Nanobody variants against a HEAT repeat-containing protein

A lysine on one of the target's helices stands out at this site, meeting four side chains of the starting nanobody: a phenylalanine, a leucine, a proline and an aspartate. The target is a HEAT repeat-containing protein from Bacillaceae, possibly a single domain of it. All structures and binding effects described here are computed, and none is a laboratory result.

Target sequence: MKYEEIENNNNDYFIEQINSKDKENVVKGLLGLALYGSGFEFIQDTLVKFSKNEDENIRGIAILGFGHIARLYGKIDKDVVIPIVQNGLKKTKAKLLKDNQPQP

Starting nanobody (VHH): EVKLVESGGGLVQPGGSLRLSCAASGRSISDEIVGWYRQTPGKQRDLVAGIYFKGVTRYGDSVKGRFTISRDNTKNTVYLQMNSLKPEDTAVYYCAALGDSSETGLPVWYWGQGTQVTVSS

Modelled complex:
């Protein structure tokens, strides 16, 4: 058994969940990739794309994923990720000011 | 939805150059995150080069200064110019795009079938 084959199986499983038509499976796959997947740049690229999604919950999951990979890999691309996190905080604050919704 | 086809791989001597092409069909990839990844047997796929939002590019540490990613939106094609090739660059190179599904509105990873690059003395 080879190191890459194990990691490829893990990534493939999470990518299958991400490519699902079921939003709950997408969320599980995204978090699974961040926690257990391999390839820092591949994982970070995936999180960046999801952080731009129109759905606030999907953006929130991506922001949580950045925290996981920063802890696990000891790095993030700060020039890319920091603005995304700051913008996400502004959107959450604006939503609270609309009098309506709990925040993720 | 999106089909990615790589070409331009082959056998080259150390120090040589190759240019990989990734032709996309089905829809435009001009607004999508695109990239090149490579894989050797028994190893995971590693980032070689990517184009992010606003045209921001990133490169794997081992290829910085030697490889250049570019995109030609009029041809719906992504390129990887590989210079100063080394035996360590031998791998299958995959084109990838991360775009929104028209069915769900959620991001989906699209992959090509890969093209072999072999750098051999």
């Amino acid at each position: 058994m080879k190191y890459e084959e194990i990691e490829n199986n893990n990534n493939d499983y999470f990518i299958e969940q991400i490519n699902s038509k079921d939003k709950e499976n997408v969320v599980k796959g995204l978090l699974g990739l961040a926690l257990y997947g391999s390839g820092f740049e591949f994982i970070q690229d995936t999180l960046v794309k999801f952080s731009k999604n129109e759905d606030e919950n999907i953006r929130g999951i991506a922001i949580l994923g950045f925290g996981h990979i920063a802890r696990l890999y000891g790095k993030i691309d700060k020039d890319v990720v920091i603005p995304i996190v700051q913008n996400g905080l502004k959107k959450t604050k604006a939503k609270l000011l609309k009098d309506n919704q709990p925040q993720p | 939805e999106v089909k990615l086809v790589e070409s331009g791989g082959g056998l080259v001597q150390p120090g040589g150059s190759l240019r990989l092409s990734c032709a996309a069909s089905g829809r435009s990839i001009s607004d999508e995150i695109v990239g090149w990844y490579r894989q050797t047997p028994g190893k995971q796929r590693d980032l070689v080069a990517g184009i992010y939002f606003k045209g921001v590019t990133r490169y794997g540490d081992s290829v910085k200064g030697r490889f250049t990613i570019s995109r030609d939106n009029t041809k719906n094609t992504v390129y990887l110019q590989m210079n100063s090739l080394k035996p360590e660059d031998t791998a299958v190179y995959y084109c990838a795009a991360l775009g929104d599904s028209s069915e769900t509105g959620l991001p989906v990873w699209y992959w090509g079938q890969g093209t072999q690059v072999t750098v051999s003395s």

Residues are numbered sequentially along each chain, with no antibody scheme, which makes that lysine K49. Each design is made from and compared with the current lead, initially the starting nanobody.

With L98N+G105H, predicted affinity is far lower. In the current lead's CDR3, L98 rests against target K49 and G105 makes a backbone hydrogen bond to target N53. The variant has no reliable bound structure, and the loss cannot be assigned to either mutation.

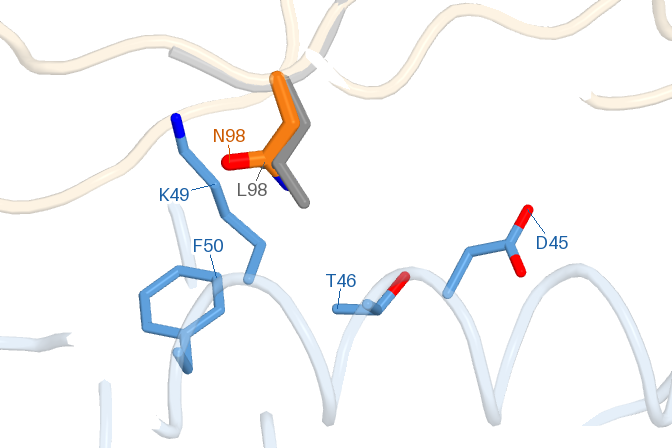
L98N, with the old side chain in gray, the new one in orange, and target D45, T46, K49 and F50 in blue. Each close-up shows one of several predicted models, with close polar atoms joined by dashes; the text goes by what most predictions agree on, which may be fewer bonds.

L98W is expected to be a much weaker binder. Tryptophan is hydrophobic, but its rings may be too large for the space leucine occupies beside target K49. That is an inference, since the complex cannot be modelled with confidence.

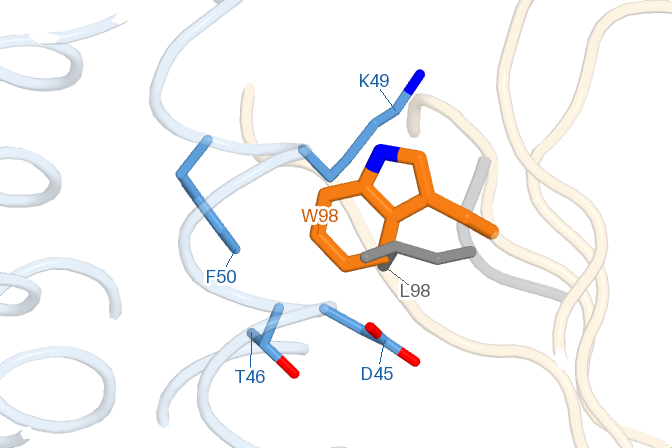
L98W laid onto the earlier design's pose, with target D45, T46, K49 and F50.

For L98M, the predicted effect is strongly negative, and no dependable pose emerges. Methionine is nonpolar and close to leucine in size, but unbranched and more flexible, which suggests that shape matters in the contact with target K49.

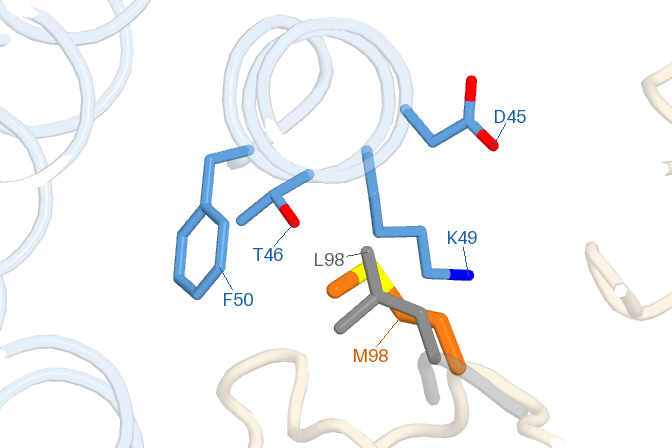
L98M beside target D45, T46, K49 and F50.

R58Y, in CDR2, is far inferior by the score. The arginine forms a salt bridge with target D77, which a neutral tyrosine cannot reproduce. Losing a positive charge near this acidic surface is a plausible cause, though the variant's placement is uncertain.

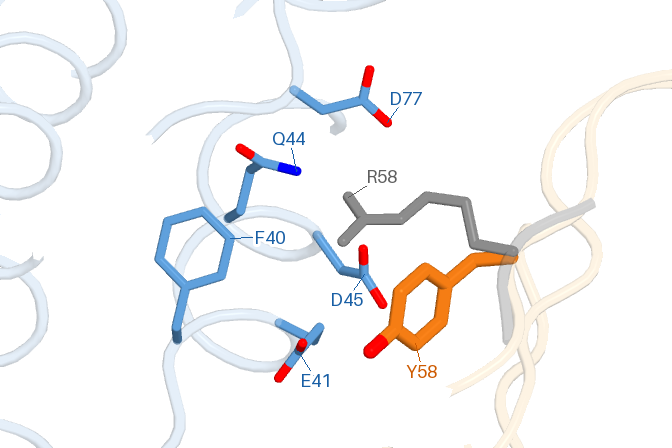
R58Y laid onto the earlier design's pose, with target F40, E41, Q44, D45 and D77.

Under G99Y+D100Y, predicted affinity decreases sharply. Binder G99 only grazes target K49, while binder D100 pairs with its charge. The design removes that pairing and adds two bulky rings to the loop, and without a trustworthy structure these effects cannot be separated.

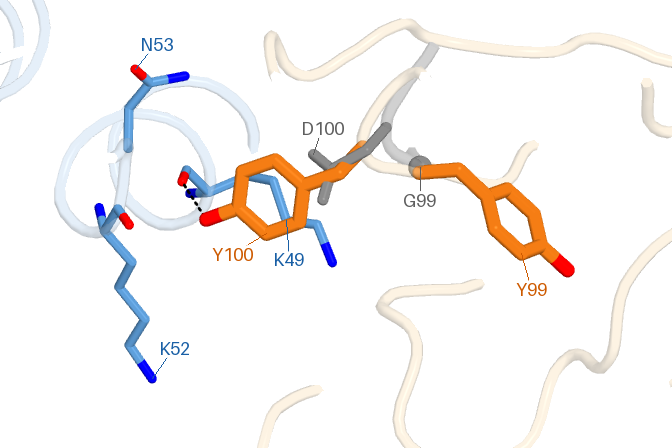
G99Y+D100Y near target K49, K52 and N53.

W109Q has a large negative predicted effect. This CDR3 tryptophan lies against target F42, hydrogen bonds to target T46 and makes a backbone hydrogen bond to target N19. Glutamine can form hydrogen bonds too, but probably offers too little nonpolar surface; its own contacts are unresolved.

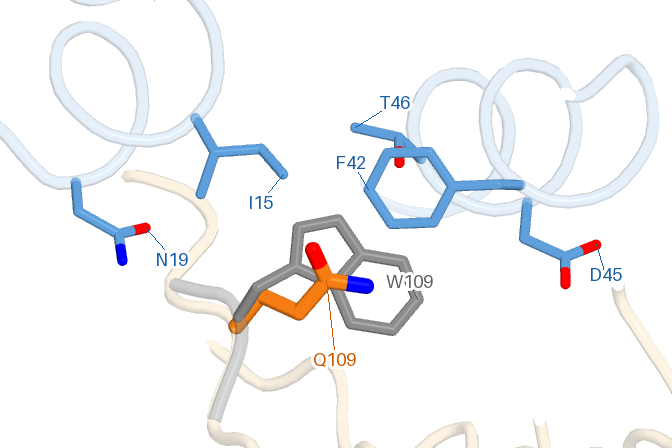
W109Q laid onto the earlier design's pose, with target I15, N19, F42, D45 and T46.

G105Y is expected to be a weaker binder, and its binding mode is unclear. Glycine allows backbone angles that other residues resist, so tyrosine may disturb the turn that reaches target N53.

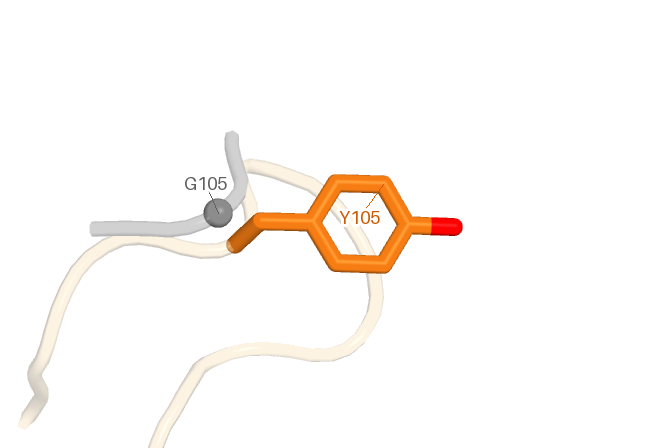
G105Y, with no target residue close enough to be drawn.

For L98D+V108N, predicted affinity is much lower. Binder L98 and V108 lean on target K49 and N19 respectively, and both become polar. Aspartate could in principle pair with the lysine, but no convincing complex results. Lost hydrophobic packing at either position could be responsible.

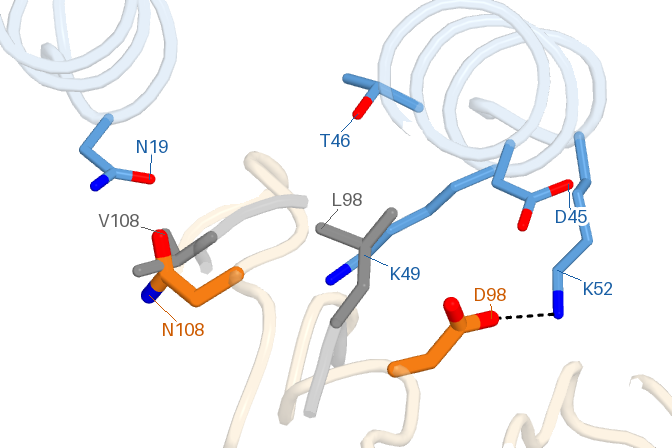
L98D+V108N with target N19, D45, T46, K49 and K52.

With F53E, predicted affinity increases, and this design becomes the current lead. The CDR2 phenylalanine sits against target V48 and K49, whereas glutamate forms a salt bridge with target K52. Charge pairing appears to suit this lysine-bearing end of the helix better than an aromatic ring does.

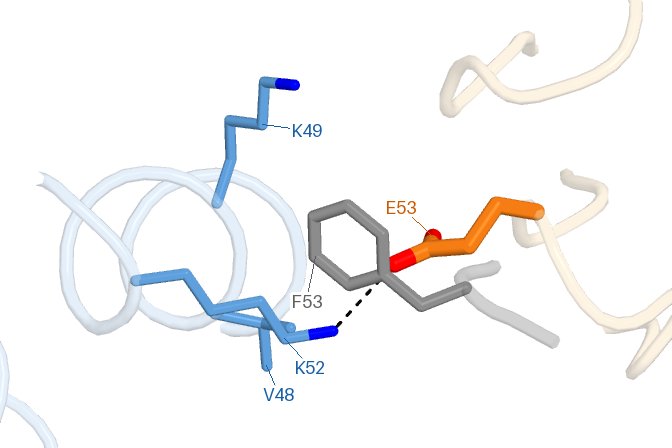
F53E with target V48, K49 and K52.

L98Y, made with E53 in place, is far inferior by the score and cannot be placed reliably on the target. As with tryptophan, an aromatic ring seems a poor fit where leucine meets target K49.

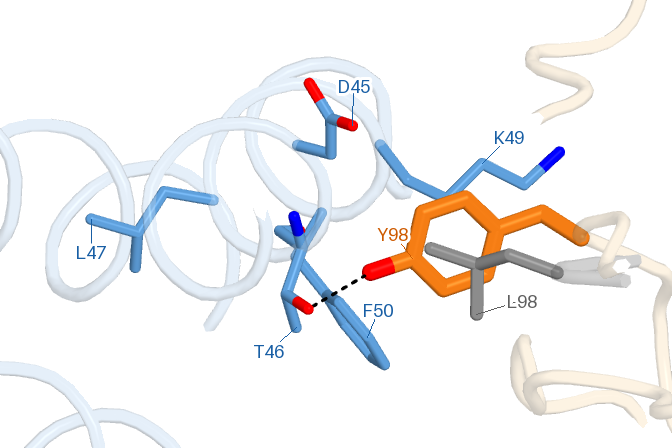
L98Y among target D45, T46, L47, K49 and F50.

The predicted effect of G105L+P107T is strongly negative. Binder P107 nestles against target K49 and F50, and G105 supplies the backbone bond to target N53. Replacing both a glycine and a proline may reshape CDR3, but there is no credible pose to show which matters more.

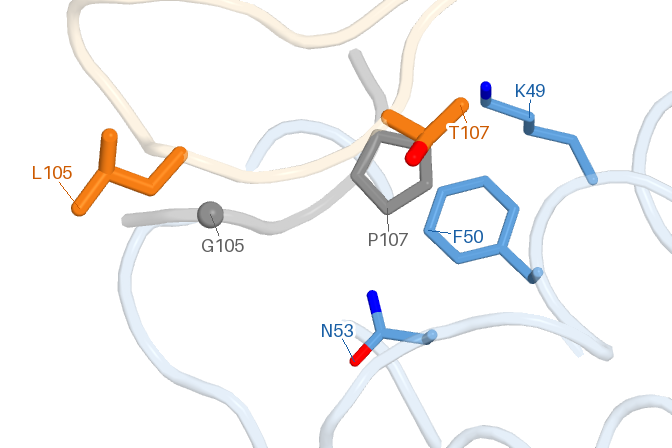
G105L+P107T with target K49, F50 and N53.

I33T leaves predicted affinity about the same and is not carried forward. The CDR1 isoleucine touches target D45, while threonine makes no lasting contact, so this packing seems to contribute little.

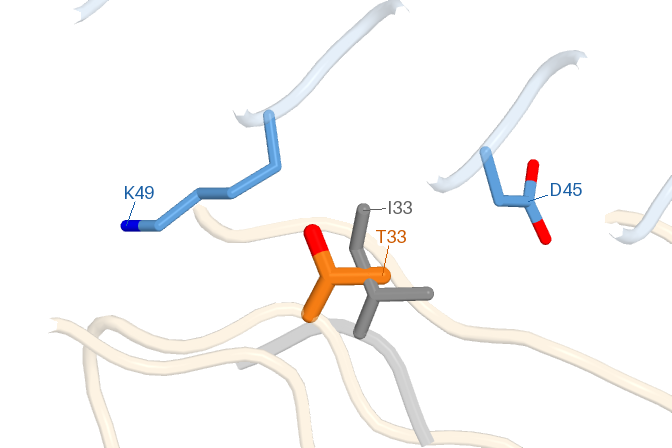
I33T near target D45 and K49.

D100G is roughly level with the current lead by the score, so D100 stays. The salt bridge to target K49 disappears, as does the bond from binder G105 to target N53. Meanwhile binder I33, L106 and W111 gain packing against target K49, K23 and I15 respectively. Either these contacts compensate or the bridge is worth little.

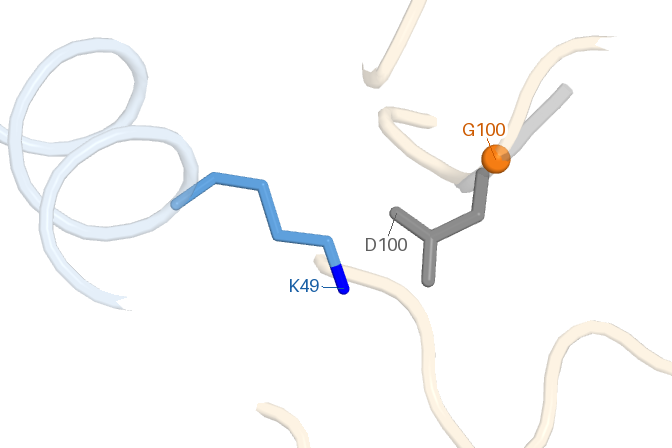
D100G beside target K49.

L98I is superior by the score and joins F53E in the current lead. Isoleucine keeps the contact with target K49 and also reaches target T46. It matches leucine in size but branches nearer the backbone, which may fit this helix face more closely. Elsewhere, binder I33, Y52 and L106 pick up target V48, V80 and K23 respectively, while binder W109 loses touch with target I15.

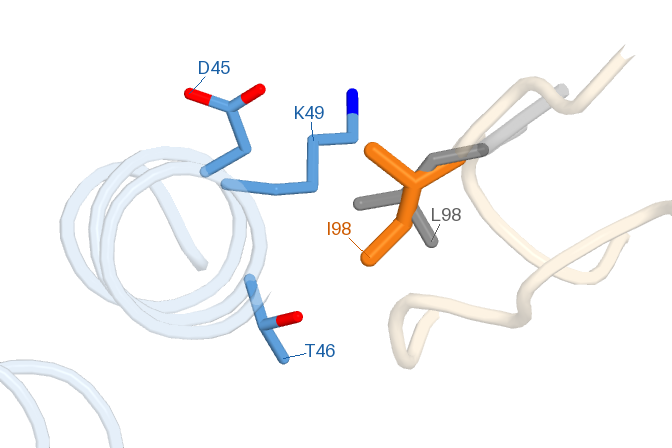
L98I against target D45, T46 and K49.

With V56K+V108R, predicted affinity is higher, and both mutations pass into the current lead. In CDR2, V56 has no stable partner, whereas lysine forms a salt bridge with target D79. In CDR3, arginine keeps valine's packing on target N19 and adds a hydrogen bond to that residue's backbone. Either mutation or both may account for the gain. It comes despite binder R58 losing its bridge to target D77, and binder G105 and L106 losing their contacts with target N53 and K23.

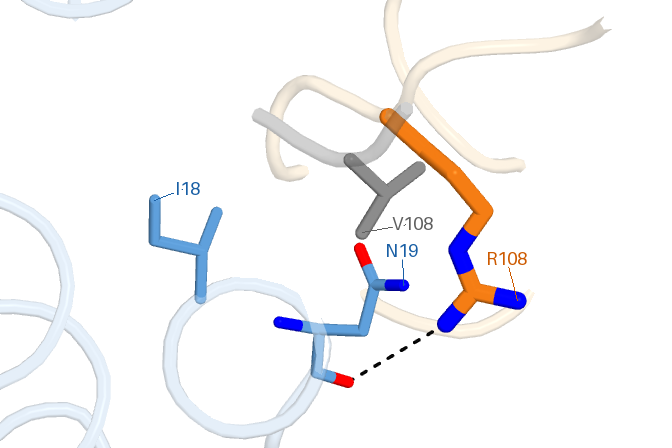
V108R with target I18 and N19.

T104S+W109I is expected to be a weaker binder and is not kept. Serine gives up threonine's contact with target K21. In the current lead, W109 covers target F42 and D45 and hydrogen bonds to target T46; isoleucine instead meets target I15, I18 and F42, with a backbone bond to target N19. Binder Y52 and I98 gain contact with target D45, and binder D100 regains its bridge to target K49. However, binder Y52, K56 and E103 lose their contacts with target V80, D79 and K21 respectively. With so much rearranged, the contacts single out no cause.

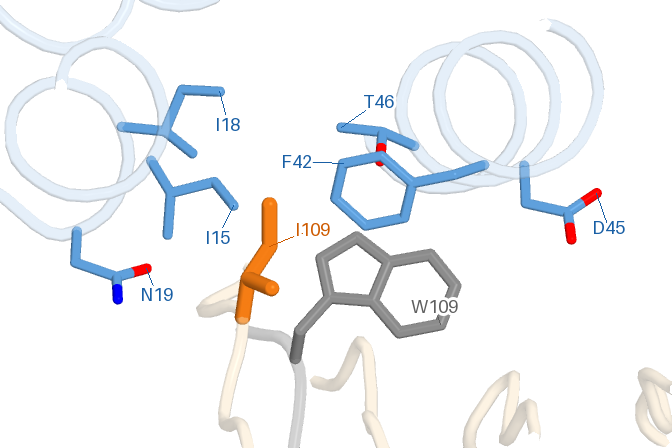
W109I with target I15, I18, N19, F42, D45 and T46.

The best design overall carries F53E+V56K+L98I+V108R. It is far superior to the start by the score, and its interface is modelled with confidence.

Final sequence: EVKLVESGGGLVQPGGSLRLSCAASGRSISDEIVGWYRQTPGKQRDLVAGIYEKGKTRYGDSVKGRFTISRDNTKNTVYLQMNSLKPEDTAVYYCAAIGDSSETGLPRWYWGQGTQVTVSS

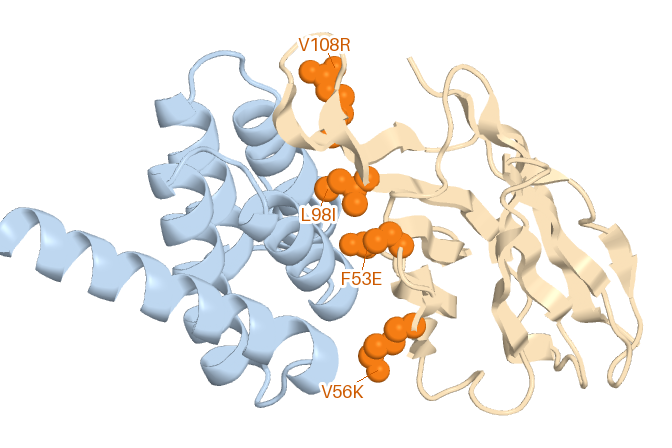
The whole final complex, with the target in pale blue, the binder in pale orange and the side chains that differ from the start as orange spheres.

The predictions favor a binder that covers the target helix bearing F42, D45, T46 and K49 with closely fitting side chains. Binder position 98 does best with a branched aliphatic residue, isoleucine ahead of leucine, against target T46 and K49. Tryptophan is the preferred residue at binder 109, where it both packs on target F42 and hydrogen bonds to target T46. In the final model, binder P107 lies on target K49 and F50, binder Y52 bonds to target D45, and framework Y37 and W111 add to the packing on target F42, though none of these is tested alone.

Around that core, the predictions favor complementary charges: glutamate at binder 53 for target K52, and arginine at binder 58, which ends up engaging target E41 and D45. Binder K56 and R108, facing target D79 and N19, are supported as a pair. Binder I33 and D100 tolerate threonine and glycine respectively. The changes to avoid, by these predictions, are methionine or aromatics at 98, tyrosine at 58 or 105, and glutamine at 109. Polar residues at 98, tyrosines at 99 and 100, and replacement of P107 also fare poorly, though each appears only in combination with another mutation.